Client: The target is a carrier domain-containing protein from a Bacteroidota bacterium: MKAVDPVEFINHIRELLELEDSVEINLDSKHSDIEEWDSLVVLSFMAMVKEEYGVEIGGEDVRKATTLRHFYELISHKPLVNIEKK

The starting nanobody, numbered sequentially along its chain, is: QVQLQESGGGLVQAGGSLRLSCAASGSTLSYYVFGWYRQAPGKEREFVAGINSLGSTLYADSVKGRFTISRDNDTVYLQMNSLKPEDTAVYYCAASLHPYFSSERRFDYWGQGTQVTVSS

Consultant: All structures here are predictions, and computation, not measurement, decides whether a mutation strengthens, weakens or maintains binding.

Client: What does Asn52Asp do in the binder's CDR2?

Consultant: It is computed to be strongly unfavorable, so the starting design stays. Asn52 hydrogen-bonds to the backbone of the target's Leu43 and rests against Ala47. The variant has no reliable predicted placement, but aspartate plausibly suffers because it cannot donate a hydrogen bond and brings a charge against a largely nonpolar helix face.

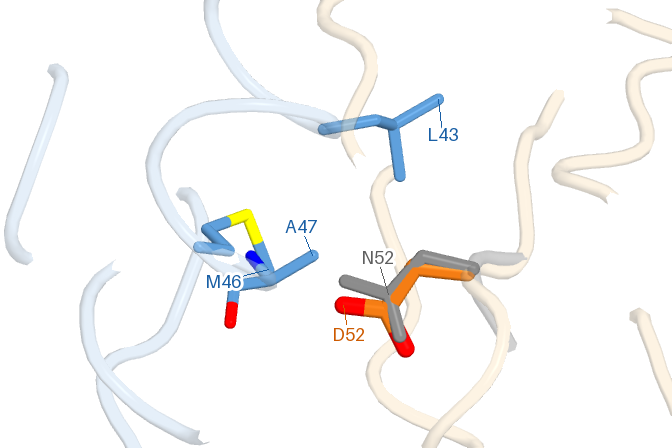
Asn52Asp near the target's Leu43, Met46 and Ala47, with the variant overlaid on the earlier pose, the old side chain gray, the new one orange and target residues blue. Dashes in these pictures mark polar contacts in a single prediction; only those that persist from model to model count as bonds in the text.

Client: And Leu54Tyr, in the same loop?

Consultant: This variant scores above the start and becomes the best design so far. Leucine lies against the target's Ala47, Lys50, Glu51 and Ile83. Tyrosine keeps those contacts, extends to Glu84 and Lys85, and trades a backbone hydrogen bond to Lys50 for a hydrogen bond to Glu51. The broad ring probably helps by spanning both the helix and the target's C-terminal tail.

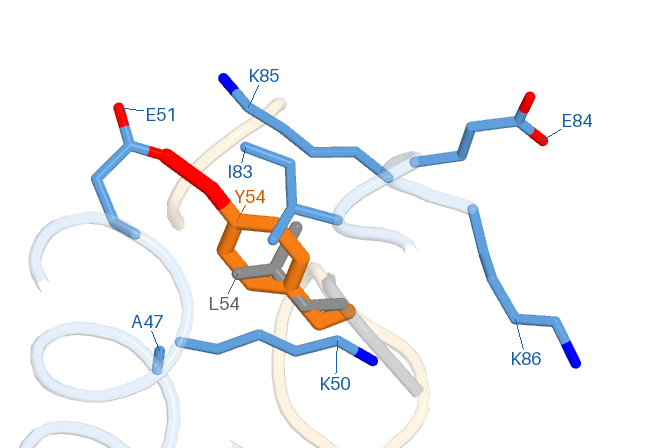
Leu54Tyr among the target's Ala47, Lys50, Glu51 and Ile83 to Lys86.

Client: How does Gly35Val/Leu58Ser/Pro99Arg fare, with one mutation in each CDR?

Consultant: It scores far below the best design so far. Val35 presses on the target's Leu40, which glycine only grazed, while Ser58 keeps Leu43 but gives up leucine's contacts with Ser39 and Val42. Arg99 leaves Glu18 to form salt bridges with the target's Glu51 and Glu52, and the binder's Tyr31, Ser96 and Tyr100 each lose a contact. Lost packing may outweigh the new charge pairs, though no one mutation can be blamed.

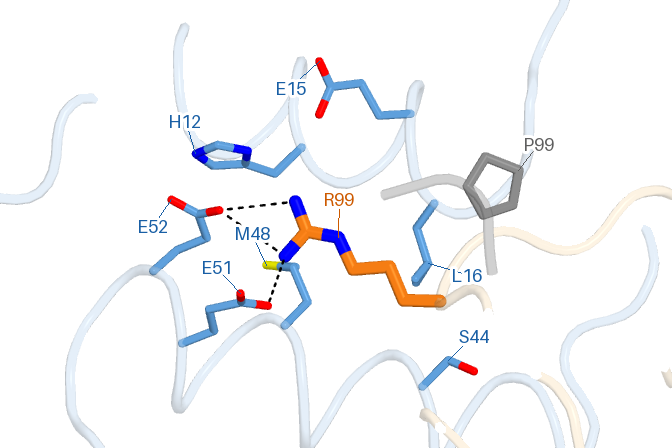
Pro99Arg near the target's Ser44, Met48, Glu51 and Glu52, with the old binder overlaid on the new pose.

Client: What about Tyr54Arg?

Consultant: The computed effect is very unfavorable, and Tyr54 stays. Arginine forms a salt bridge with the target's Glu51 and still touches Ala47 and Lys50, but loses Ile83, Glu84 and Lys85. The binder's Tyr31 also parts from Lys85. Covering the tail appears to matter more than pairing a charge, and the nearby lysines may repel arginine.

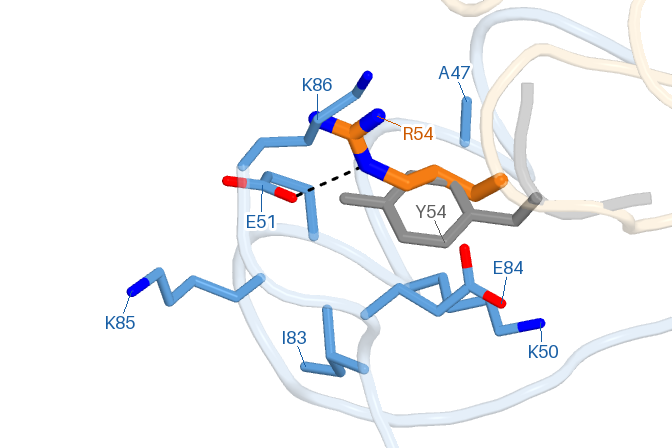
Tyr54Arg beside the target's Lys50, Glu51, Ile83 and Lys85.

Client: What happens with Tyr31Val/Tyr100Asn/Phe101Arg?

Consultant: The variant scores about level with the best design so far and is not kept. In CDR1, Val31 loses the target's Lys85. In CDR3, Asn100 abandons tyrosine's patch of His12, Glu15, Leu16, Met48 and Glu52. Arg101 exchanges packing on Ser44, Ala47 and Met48 for a hydrogen bond to His12 and salt bridges with Glu15 and Glu52, while the binder's Tyr32 picks up Ser44 and Ala47. Gains and losses may cancel.

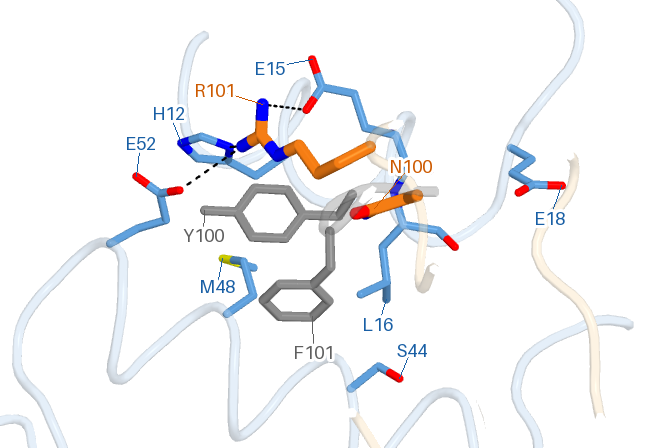
Tyr100Asn/Phe101Arg near the target's His12, Glu15, Met48 and Glu52.

Client: Does Ser53Gln in CDR2 change anything?

Consultant: It is computed to be neutral, and serine stays. Both residues hydrogen-bond to the target's Lys86 backbone to backbone, which needs no particular side chain, and glutamine adds no contact.

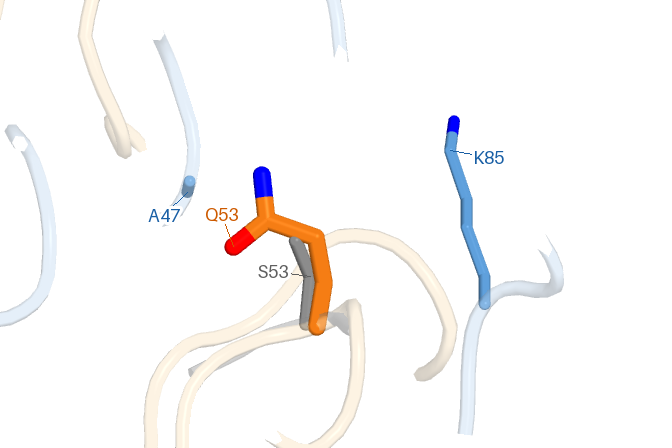
Ser53Gln near the target's Ala47 and Lys85.

Client: And Gly50Tyr, at the start of CDR2?

Consultant: That scores well below the best design so far. Glycine only brushes the target's Leu43, and with tyrosine the complex cannot be modelled with confidence. There is probably no room for a ring here.

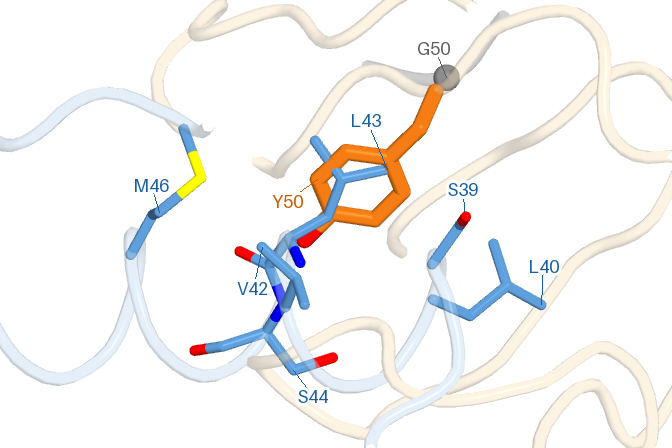
Gly50Tyr, overlaid on the earlier pose, near the target's Ser39, Leu40 and Leu43.

Client: How about Ser53Gly/Leu58Val/Tyr100Asp?

Consultant: Together they are computed to be highly unfavorable and are dropped. The original residues bond to the target's Lys86, cover Ser39, Val42 and Leu43, and occupy the patch around Glu15 and Glu52, respectively. No dependable pose emerges for the variant. A looser loop, reduced packing or repulsion between acids could each contribute.

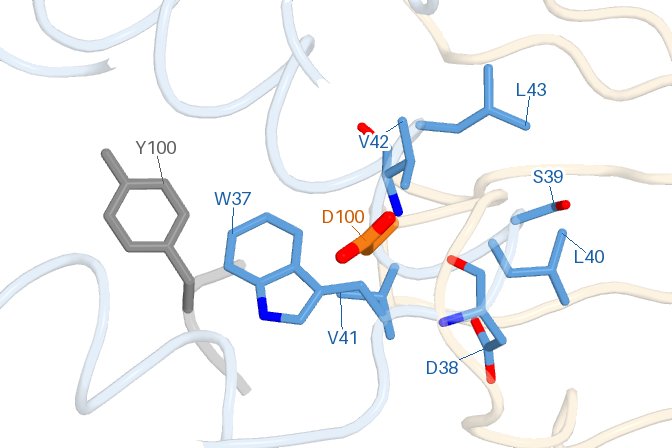
Tyr100Asp, overlaid on the earlier pose, with the target's Trp37 to Leu43.

Client: What does Ser96Met do in CDR3?

Consultant: The mutation is computed to be favorable, and this variant is now the best design so far. Both residues contact the target's Leu40, but methionine's longer, nonpolar side chain is likely the better partner for an exposed leucine. The binder's Phe101 also gains contact with the target's Glu51.

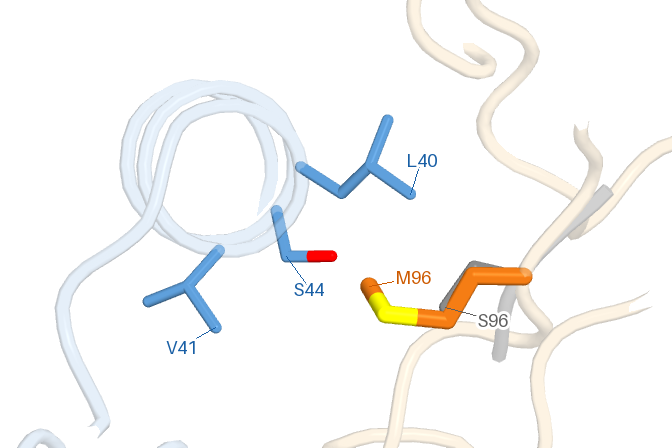
Ser96Met beside the target's Leu40, Val41 and Ser44.

Client: And Ser53Pro/Tyr54Phe/Arg106Tyr?

Consultant: This combination scores far below the Met96 design. Pro53 retains the backbone bond to the target's Lys86, and Phe54 covers the helix and tail without the hydrogen bond to Glu51. In CDR3, Tyr106 loses arginine's salt bridge with the target's Asp38 and backbone bond to Glu18, and the binder's Tyr100 slips off Met48. Losing Arg106 is a plausible cause, but it is not tested alone.

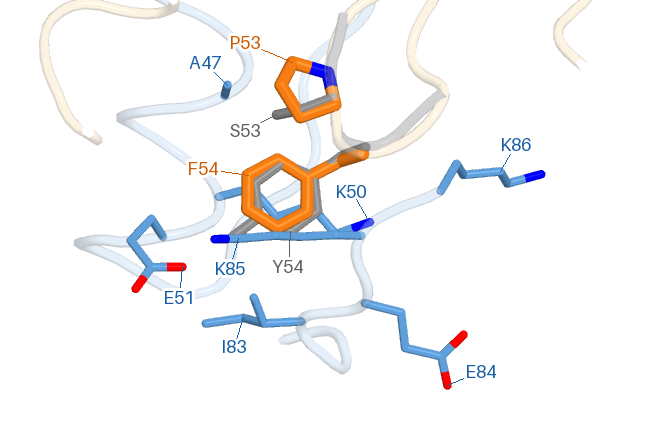
Ser53Pro/Tyr54Phe near the target's Ala47, Glu51, Lys85 and Lys86.

Client: What about Ile51Val in CDR2?

Consultant: The prediction is essentially unchanged, so isoleucine stays. Either residue only skims the target's Leu43. Elsewhere, the binder's His98 gains Leu16 and its Phe101 loses Glu51, with no evident net effect.

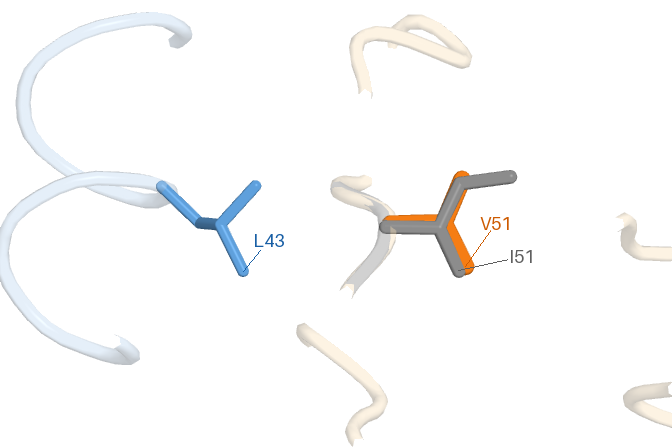
Ile51Val near the target's Leu43.

Client: How does Tyr31Ile/Val33Asn/Ser53Asn compare?

Consultant: It scores below the best design so far. Position 31 has no lasting contact before or after, and Asn53 keeps the backbone bond. In CDR1, Asn33 replaces valine's packing on the target's Leu40 and Leu43 with a hydrogen bond to Ser44. Neighboring contacts shift too, with the binder's Tyr37 losing Leu40 and Phe101 gaining it. A polar group probably suits those leucines poorly, although the mutations cannot be separated.

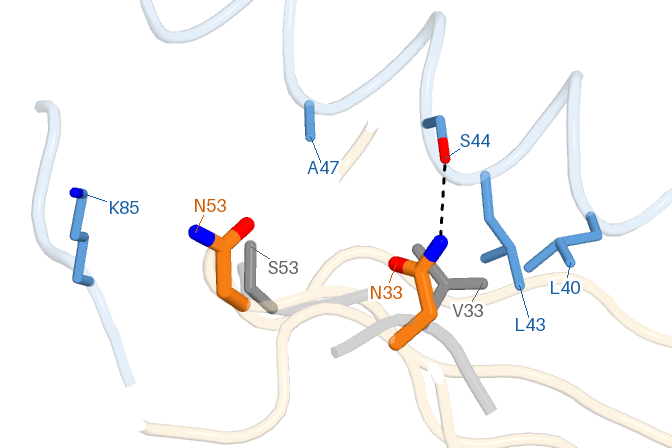
Val33Asn/Ser53Asn with the target's Leu40, Leu43, Ser44 and Lys85.

Client: And Ser102Gln in CDR3?

Consultant: It scores about the same and is left out. Neither side chain makes a persistent contact with the target.

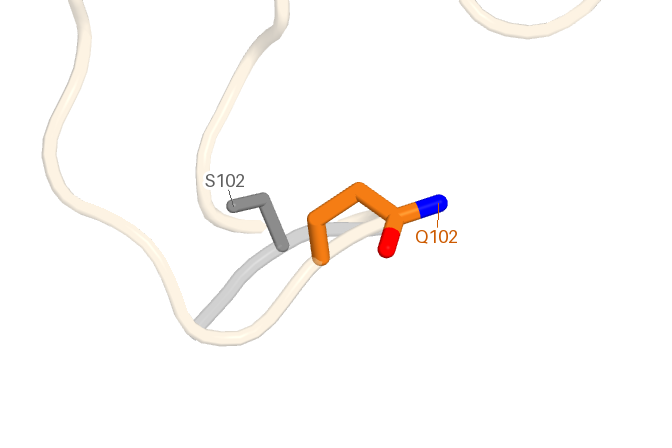
Ser102Gln, with no target residue close enough to be drawn.

Client: What comes of Tyr31Leu/Ser53Phe/Phe101Pro?

Consultant: The set is computed to be favorable, and all three mutations join the best design so far. Leu31 reaches the target's Lys85, which tyrosine was no longer holding. Phe53 keeps the backbone bond to Lys86 and adds packing on Ala47 and Lys85. Pro101 gives up Glu51 and only grazes Glu15, while the binder's His98 gains Met48. Nonpolar contact along the hydrocarbon part of Lys85 may explain the gain, but the credit belongs to the group.

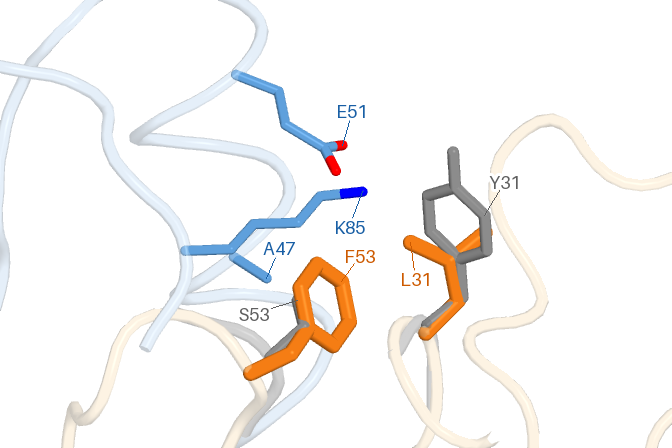
Tyr31Leu/Ser53Phe around the target's Ala47, Glu51 and Lys85.

Client: What does Tyr54Phe do by itself?

Consultant: It scores on a par with the best design so far, which keeps tyrosine. Phenylalanine loses the hydrogen bond to the target's Glu51 but preserves all the packing. That suggests the ring matters more than the hydroxyl, and that this mutation was not the main problem in Ser53Pro/Tyr54Phe/Arg106Tyr.

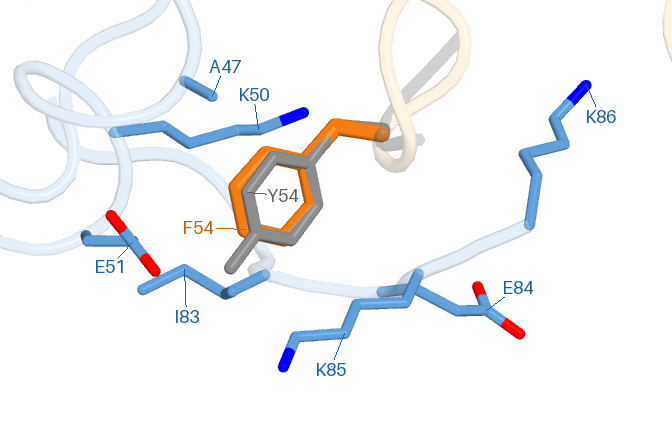
Tyr54Phe among the target's Ala47, Lys50, Glu51 and Ile83 to Lys86.

Client: And Gly35Tyr in CDR1?

Consultant: It is computed to be unfavorable by a wide margin. Tyrosine makes fuller contact with the target's Leu40, but the binder's Val33 loses that leucine and Ser56 loses its hydrogen bond to the target's Glu56. New contacts with Leu43, Met46 and Ala47 do not compensate. Added bulk may shift the binder's seating, which would also fit the earlier variant containing Val35.

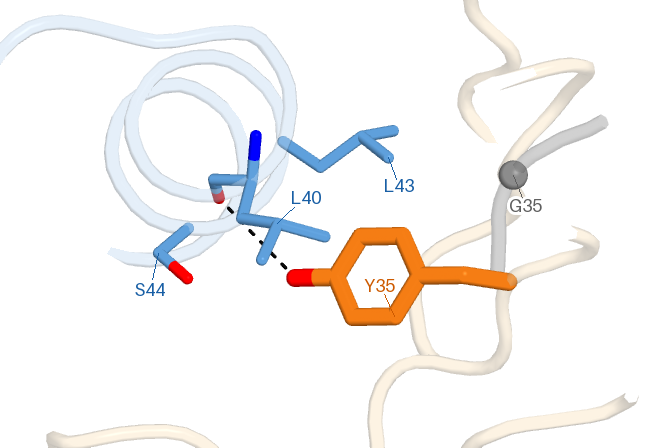
Gly35Tyr beside the target's Leu40, Leu43 and Ser44.

Client: How does Phe53His/Tyr54Leu/Asp108Arg do?

Consultant: The variant scores below the best design so far. His53 hydrogen-bonds to the target's Glu51 but lets go of Ala47, Lys85 and Lys86, and Leu54 no longer reaches Ile83 to Lys85. In CDR3, Arg108 touches the target's Leu40, which aspartate only grazed, and pairs with Asp38, while the binder's Arg106 loses that same salt bridge. Releasing the tail is a likely cost, consistent with tyrosine's earlier advantage over leucine.

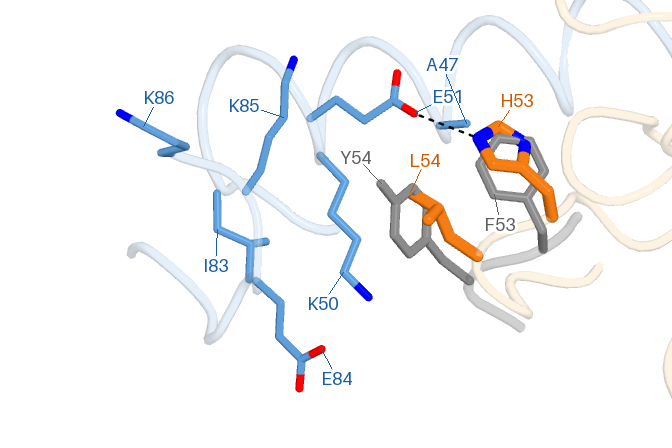
Phe53His/Tyr54Leu near the target's Glu51 and Ile83 to Lys86.

Client: What about Pro99Ser in CDR3?

Consultant: The computed effect is negligible, and proline stays. Serine only brushes the target's Leu16 and Glu18, where proline sat against Leu16, and the binder's His98 gains Ala47. Proline's contact seems dispensable.

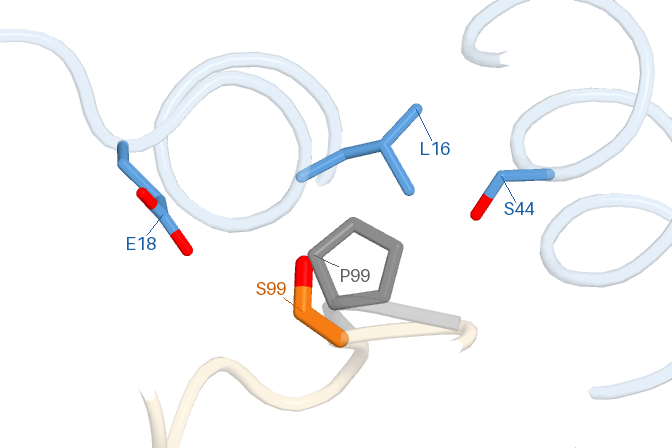
Pro99Ser near the target's Leu16, Glu18 and Ser44.

Client: Which design is best overall?

Consultant: The one carrying Tyr31Leu/Ser53Phe/Leu54Tyr/Ser96Met/Phe101Pro, which scores far above the start and has a confidently predicted interface: QVQLQESGGGLVQAGGSLRLSCAASGSTLSLYVFGWYRQAPGKEREFVAGINFYGSTLYADSVKGRFTISRDNDTVYLQMNSLKPEDTAVYYCAAMLHPYPSSERRFDYWGQGTQVTVSS

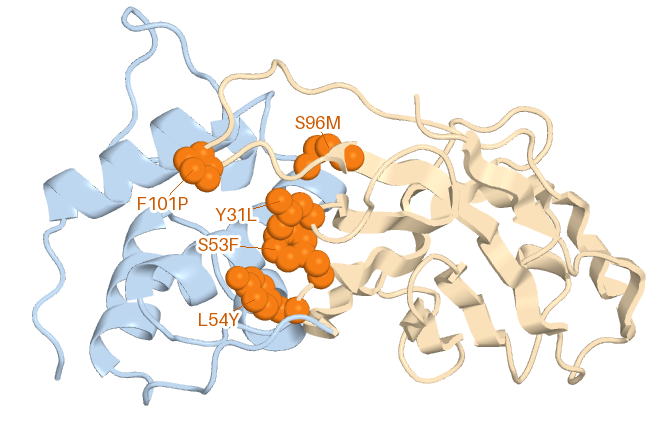
The final complex, with the target pale blue, the binder pale orange and side chains that differ from the start as orange spheres.

Client: So what does this target want from a binder?

Consultant: The predictions favor nonpolar coverage of the target's Leu40, Val42 and Leu43, supplied by the binder's Val33, Tyr37, Leu58 and Met96, with Asn52 bonding to the Leu43 backbone. They favor an aromatic ring at binder position 54, spanning the target's Ala47 to the tail around Lys85. Leu31 and Phe53 add to that coverage, though their benefit is seen only together with Pro101.

Around this core, the binder's His98 bonds to the target's Ser44 and Glu51, and Tyr100 covers the patch around Leu16 and Met48, although a variant with Asn100 and Arg101 holds level. The binder's Asp61, Lys64 and Arg106 pair with the target's Arg63, Glu60 and Asp38, respectively. Binder positions 51, 99 and 102 tolerate the modest changes tried.

The predictions argue against bulk at the binder's Gly35 and Gly50, aspartate at 52 and arginine at 54, and, less certainly, against trading nonpolar packing at 33 or 58 for polar side chains.